# Seeking a nanobody for a Rhizobiaceae hydrolase

The target, a Rhizobiaceae hydrolase or possibly one domain of it: MFADDGKLLTRYDKRYLSSSELGGWYTPGLQPVTFQVDDYRFGCAVCIESQFPEIFAEYERLGVDAVLFSSYGIPPHFQIALQAHAGLNCVWVAAATPAQAAHEGAGGVIGPDGRWISRGSEALEPSLAVAMLDRADPAYEIPLQRARPWRAKARQGDIYREKLVDDPRSVDRSGY

The starting nanobody: EVQLVESGGGLVQAGGSLRLSCVASGIDFEYARLAWYRQPPGNERDWVATIVYDVPSYADSVKGRFTVSRDNAKNTLYLQMNSLEPEDTATYYCWDTANKIWGQGTLVTVSS

Residues are numbered sequentially along each chain, without an antibody numbering scheme. Every structure and effect described here came from computer prediction rather than measurement.

The site spanned several parts of the target. The nanobody's CDR1 lay against a helix carrying Ala152, Lys153 and Gln156, and also reached the target's loop residue Arg135. CDR2 covered the target's strand residues Gln36 and Arg41 and the stretch from Glu60 to Gly63. CDR3 met Arg135 and Gln145, while the framework touched the acidic loop at Asp38 and Asp39. Each candidate was built on the running best, initially the starting nanobody, and compared with it.

## Tyr31Asn and Tyr53Leu

The first candidate replaced two nanobody tyrosines. Tyr31 in CDR1 had rested on the target's Ala152, Lys153 and Gln156, hydrogen bonding to the last. Tyr53 in CDR2 had lain against the target's Glu60, Arg61 and Ala152, hydrogen bonding to Glu60.

Predicted affinity was far lower, and no reliable complex emerged. Losing two broad rings probably removed much of the packing, though their individual roles could not be separated.

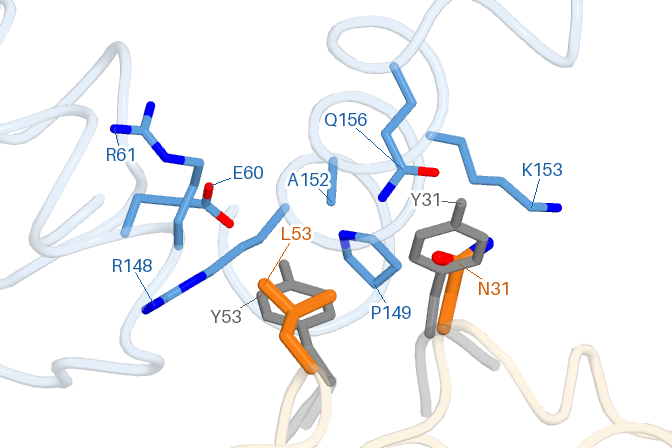
Tyr31Asn and Tyr53Leu overlaid on the earlier pose near target Glu60, Arg61, Ala152 and Lys153, with old side chains gray, new ones orange and target residues blue. The close-ups each come from a single predicted structure, whose polar contacts are dashed; some don't hold up in repeat predictions, and the text doesn't count them.

## Pro56Ser

The nanobody's Pro56, in CDR2, had formed a backbone hydrogen bond with the target's Arg41. With serine there, the candidate was much less likely to bind, by the model, and its placement was uncertain. Serine can make the same backbone bond, so the loss may reflect proline's ability to hold a loop in shape.

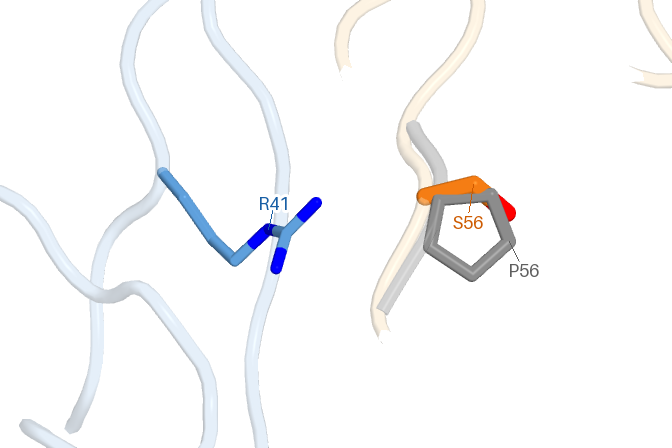
Pro56Ser overlaid on the earlier pose beside target Arg41.

## Asp28Arg and Tyr31Asn

Both substitutions fell in CDR1, where Asp28 had formed a salt bridge with the target's Lys153 and Tyr31 had covered the same helix. The pair underperformed badly in silico, with no dependable binding geometry. Arginine would put a positive charge beside the lysine, but the missing ring could also explain the result.

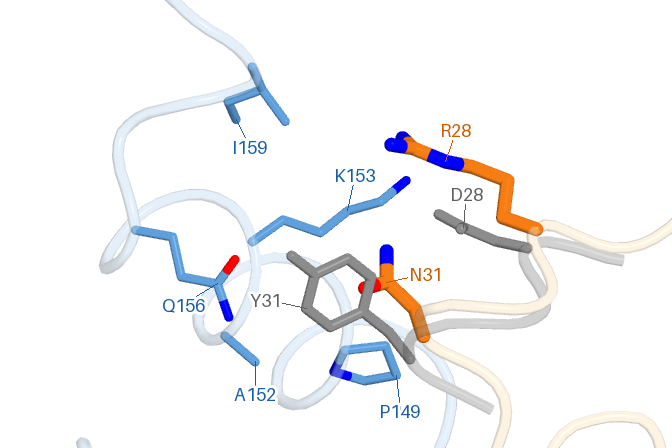
Asp28Arg and Tyr31Asn overlaid on the earlier pose near target Ala152, Lys153 and Gln156.

## Val52Thr

Val52 in CDR2 had sat against the target's Gly63. Threonine weakened the modelled interaction and left the pose in doubt. The two side chains are similar in shape, so trading a methyl for a hydroxyl may have been unfavorable in a spot suited to nonpolar contact.

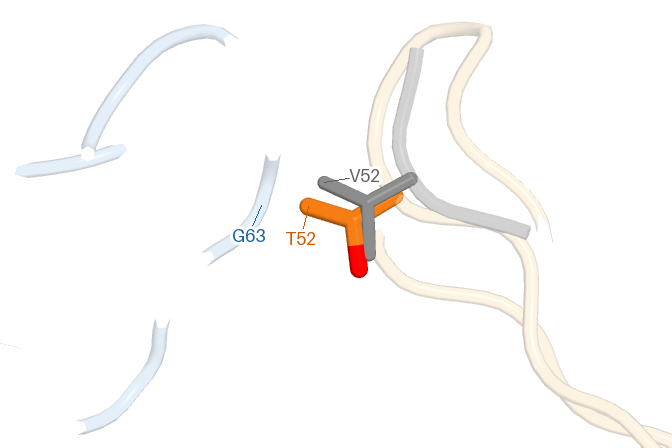
Val52Thr beside target Gly63.

## Tyr31Ser and Pro56Ile

This candidate changed the nanobody's Tyr31, which had lain along the target's Ala152, Lys153 and Gln156, and Pro56, whose backbone had bonded to the target's Arg41. It was predicted to bind far worse and could not be placed with confidence. Reduced helix coverage, a looser CDR2 or both may have been responsible.

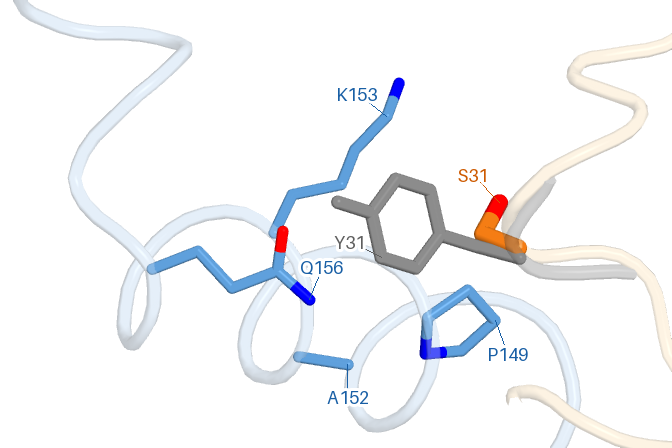
Tyr31Ser overlaid on the earlier pose near target Ala152, Lys153 and Gln156.

## Thr97Trp

In CDR3, Thr97 had touched only the target's Arg135. Tryptophan raised the predicted affinity, and this candidate became the running best.

The new ring reached both Arg135 and Ala136, probably helping because a broad aromatic face suits arginine's flat, charged end. Other contacts shifted too. The hydrogen bond to the target's Asp39 passed from nanobody Tyr37 to Thr50, and the backbone of nanobody Ala98 gained one to target Arg146. In CDR2, Val55 lost its backbone bond to target Arg41, and Ser57 stopped packing against target Gln36.

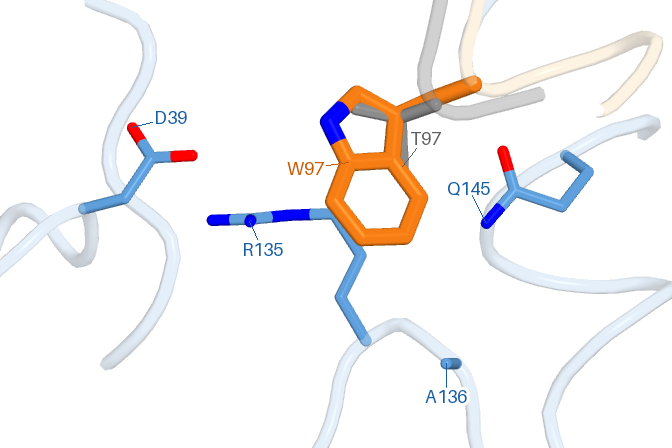
Thr97Trp with target Asp39, Arg135, Ala136 and Gln145.

## Tyr31Phe

In the running best, the nanobody's Tyr31 rested on the target's Pro149, Ala152, Lys153 and Gln156 and hydrogen bonded to Gln156. The phenylalanine version outperformed it in silico and was carried forward.

Phe31 kept that packing without the hydrogen bond, while nanobody Ser57 lost a bond to target Gln36. The ring therefore seemed to matter more than the hydroxyl, although the contacts did not explain why removing the hydroxyl helped.

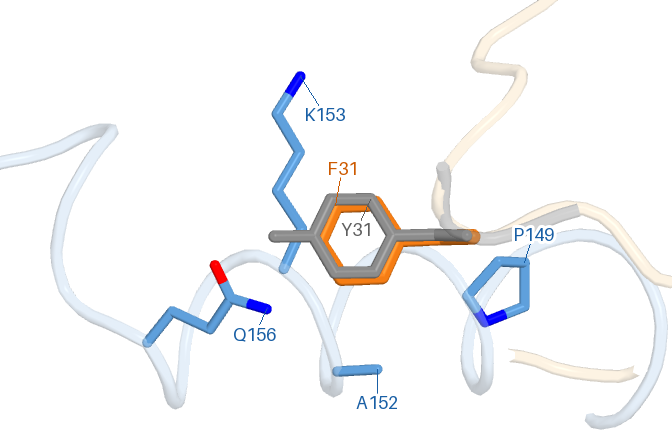
Tyr31Phe against target Pro149, Ala152, Lys153 and Gln156.

## Arg33Phe

By this stage, Arg33 in CDR1 formed a salt bridge with the target's Asp65. It also leaned on the target's Arg135 and sat close to the positive charges of both Arg135 and Arg148.

Phenylalanine made the modelled interaction much weaker, with no trustworthy pose. The salt bridge was apparently worth more than any relief from repulsion between like charges.

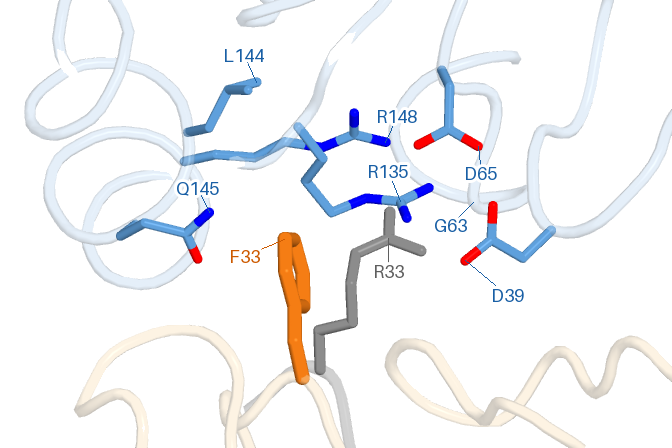
Arg33Phe overlaid on the earlier pose near target Asp65, Arg135 and Arg148.

## Arg33Tyr and Tyr53Arg

Here the nanobody's Arg33, partner of the target's Asp65, changed along with Tyr53, which had contacted the target's Glu60, Arg61 and Ala152. By the model, binding became far less likely, and no clear arrangement emerged. Tyrosine could not replace the salt bridge, and Arg53 might have been repelled by target Arg61, but neither effect was isolated.

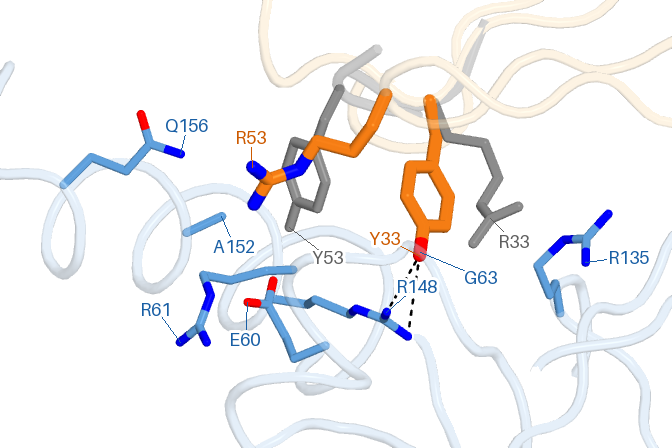
Arg33Tyr and Tyr53Arg near target Glu60, Arg61, Arg135 and Arg148.

## Tyr53His and Ser57His

Two histidines entered CDR2. One replaced Tyr53, with its hydrogen bond to the target's Glu60, and the other replaced Ser57, which had touched the target's Gln36 and hydrogen bonded to Arg41.

Predicted affinity dropped sharply, and the complex was poorly defined. Histidine may have been too short at position 53, too bulky at 57, or both.

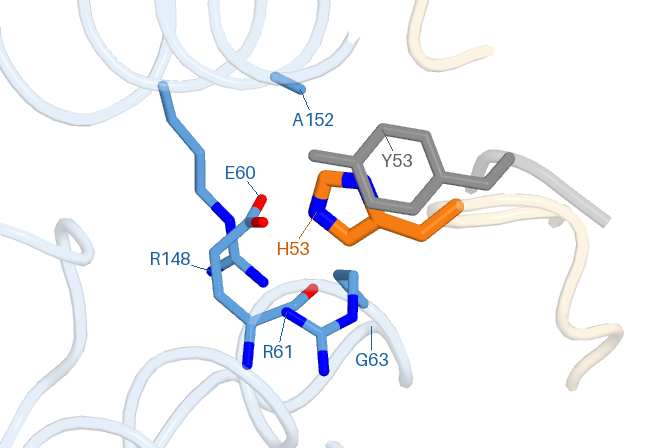
Tyr53His overlaid on the earlier pose near target Glu60, Arg61 and Ala152.

## Pro56Asp

The nanobody's Pro56, still bonded through its backbone to the target's Arg41, now became aspartate. This candidate greatly underperformed the running best in silico and had no convincing pose. A negative charge offered no apparent rescue despite the neighboring arginine, which, like the serine result, suggested a need for proline's rigidity.

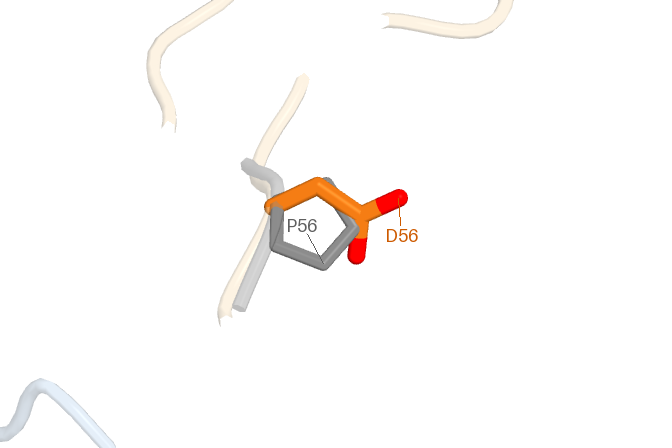
Pro56Asp overlaid on the earlier pose, with no target residue close enough to be drawn.

## Phe31Ile

Phe31 in CDR1 had spread across the target's Pro149, Ala152, Lys153 and Gln156. With isoleucine, the nanobody was predicted to bind much worse.

Ile31 still touched Pro149 and Lys153 but missed Ala152 and Gln156. Nanobody Val55 also came off target Arg41, and new contacts from Trp47 and Ser57 around the target's Gln36 and Asp39 did not compensate. Being hydrophobic was apparently insufficient: this helix seemed to call for a flat ring.

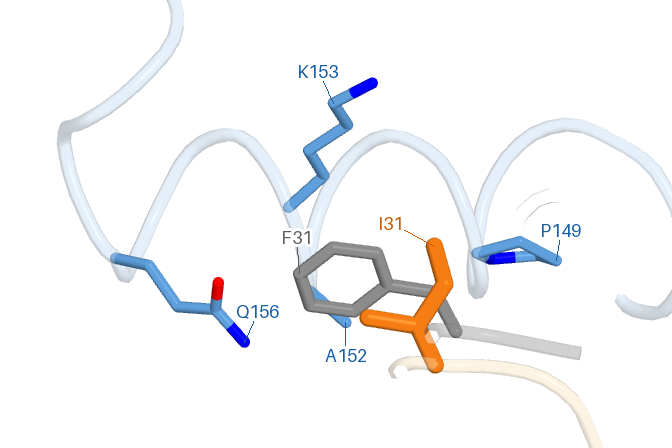
Phe31Ile against target Pro149, Ala152, Lys153 and Gln156.

## Val52Leu and Tyr58Val

In the running best, CDR2's Val52 no longer touched the target consistently, while Tyr58 made a backbone hydrogen bond to the target's Gln36. Changing both strengthened the modelled interaction, and the pair joined the running best.

Leu52 rested against the target's Gly63, and Val58 kept the backbone bond. Leucine's longer reach plausibly filled the space beside a residue with no side chain, but the gain could be assigned only to the pair.

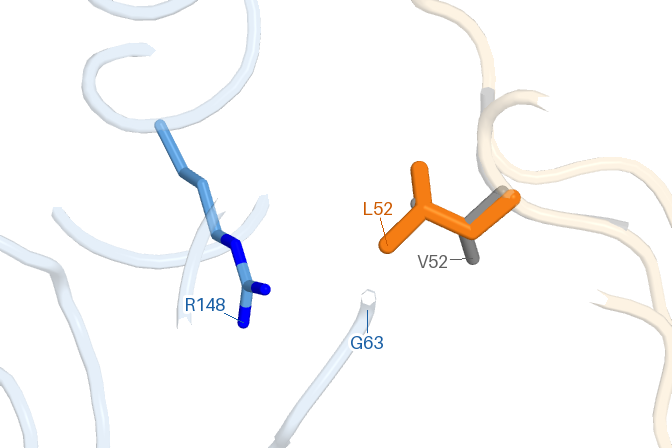
Val52Leu near target Gly63 and Arg148.

## Phe31Lys and Ser57Thr

The nanobody's Phe31 had covered the target's Ala152, Lys153 and Gln156, and Ser57 had contacted the target's Gln36 and Arg41. Replacing both left predicted affinity far lower and the docking uncertain. Lysine removed the ring and brought a like charge toward target Lys153, a plausible cause, though threonine's extra methyl may also have contributed.

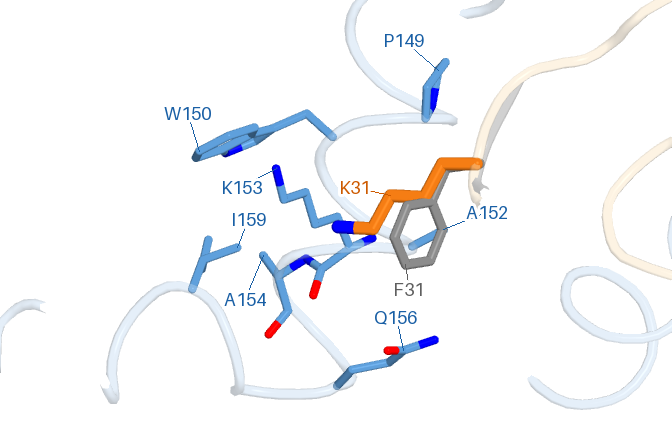
Phe31Lys overlaid on the earlier pose near target Ala152, Lys153 and Gln156.

## Tyr53Asp

Tyr53 in CDR2 now lay against the target's Glu60, Arg61, Gly63 and Ala152, retaining its hydrogen bond to Glu60. Aspartate made the nanobody much less likely to bind, by the model, and no stable placement was found. A short acid probably could not span this patch and may have been repelled by Glu60. This time, position 53 alone accounted for the loss.

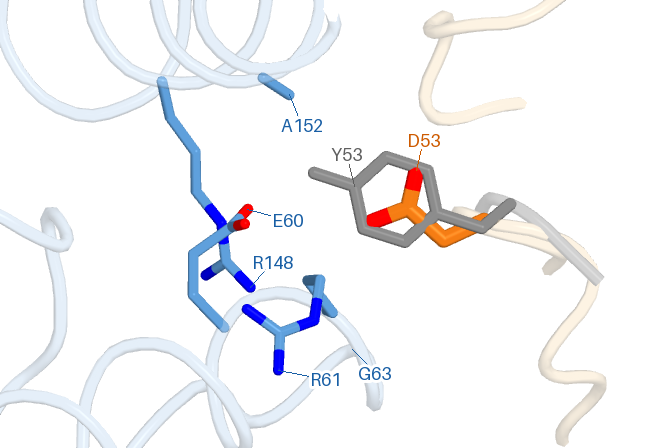
Tyr53Asp overlaid on the earlier pose near target Glu60, Arg61, Gly63 and Ala152.

## Trp97Asp

Trp97 in CDR3 had covered the target's Arg135, Ala136 and Gln145. The aspartate candidate underperformed by a wide margin in silico.

Asp97 did form a salt bridge with Arg135, but the ring's packing disappeared. So did the nanobody's Thr50 hydrogen bond to target Asp39, its Lys100 salt bridge with target Glu141 and its Asp28 packing against target Lys153. New contacts from nanobody Ser57 and Ala98 fell short of making up the difference. Broad coverage seemed more valuable here than a matching charge.

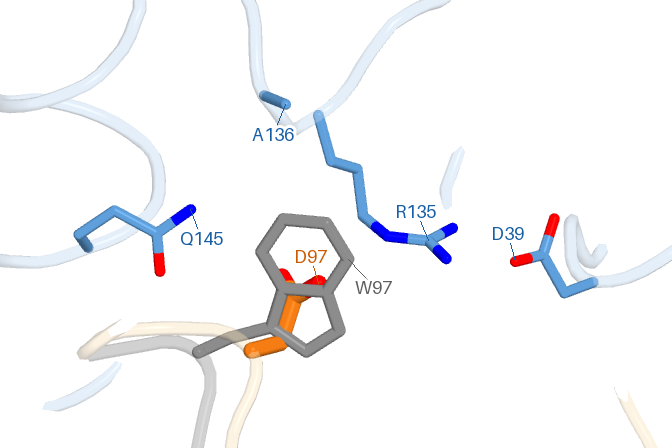
Trp97Asp with target Asp39, Arg135, Ala136 and Gln145.

## Leu52Ile

Leu52 in CDR2 had nestled against the target's Gly63. Its isomer isoleucine was predicted to bind worse and was not kept.

Ile52 only grazed the target's Gly63 and Arg148, while nanobody Ser57 traded packing against target Gln36 for a hydrogen bond. Like valine and threonine, isoleucine branches next to the backbone, so leucine's more distant branch probably reached this surface better.

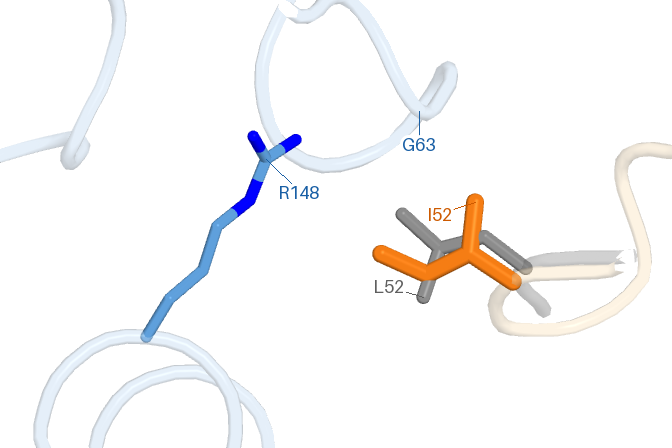
Leu52Ile near target Gly63 and Arg148.

## The final design

The best design overall carried Tyr31Phe, Val52Leu, Tyr58Val and Thr97Trp. It was predicted to bind far better than the starting nanobody, with a confidently modelled interface.

Its sequence: EVQLVESGGGLVQAGGSLRLSCVASGIDFEFARLAWYRQPPGNERDWVATILYDVPSVADSVKGRFTVSRDNAKNTLYLQMNSLEPEDTATYYCWDWANKIWGQGTLVTVSS

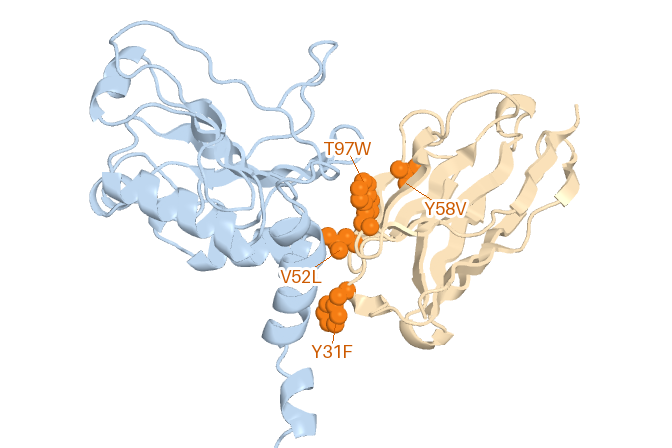
The whole final complex, with the target pale blue, the nanobody pale orange and side chains that differ from the start shown as orange spheres.

## What this target wants from a binder

The predictions favor aromatic side chains at three nanobody positions. Phenylalanine at 31 covers the target's Ala152, Lys153 and Gln156. Tyrosine at 53 spans the target's Glu60, Arg61, Gly63 and Ala152 and hydrogen bonds to Glu60. Tryptophan at 97 lies over the target's Arg135, Ala136 and Gln145.

Around these, they favor arginine at 33 to pair with target Asp65, leucine at 52 against target Gly63, and proline at 56, probably to shape the backbone that meets target Arg41. Nanobody Asp28, facing target Lys153, and Ser57, facing Gln36 and Arg41, look worth keeping, though neither was changed alone. Position 58 contacts the target through its backbone and tolerated valine alongside Leu52.

The predictions argue against shrinking the three rings, replacing Arg33 or Pro56, or putting threonine or isoleucine at 52. They also caution against adding an acid simply because a target arginine is close: aspartate at 53, 56 or 97 greatly lowered predicted affinity, even where it formed a salt bridge.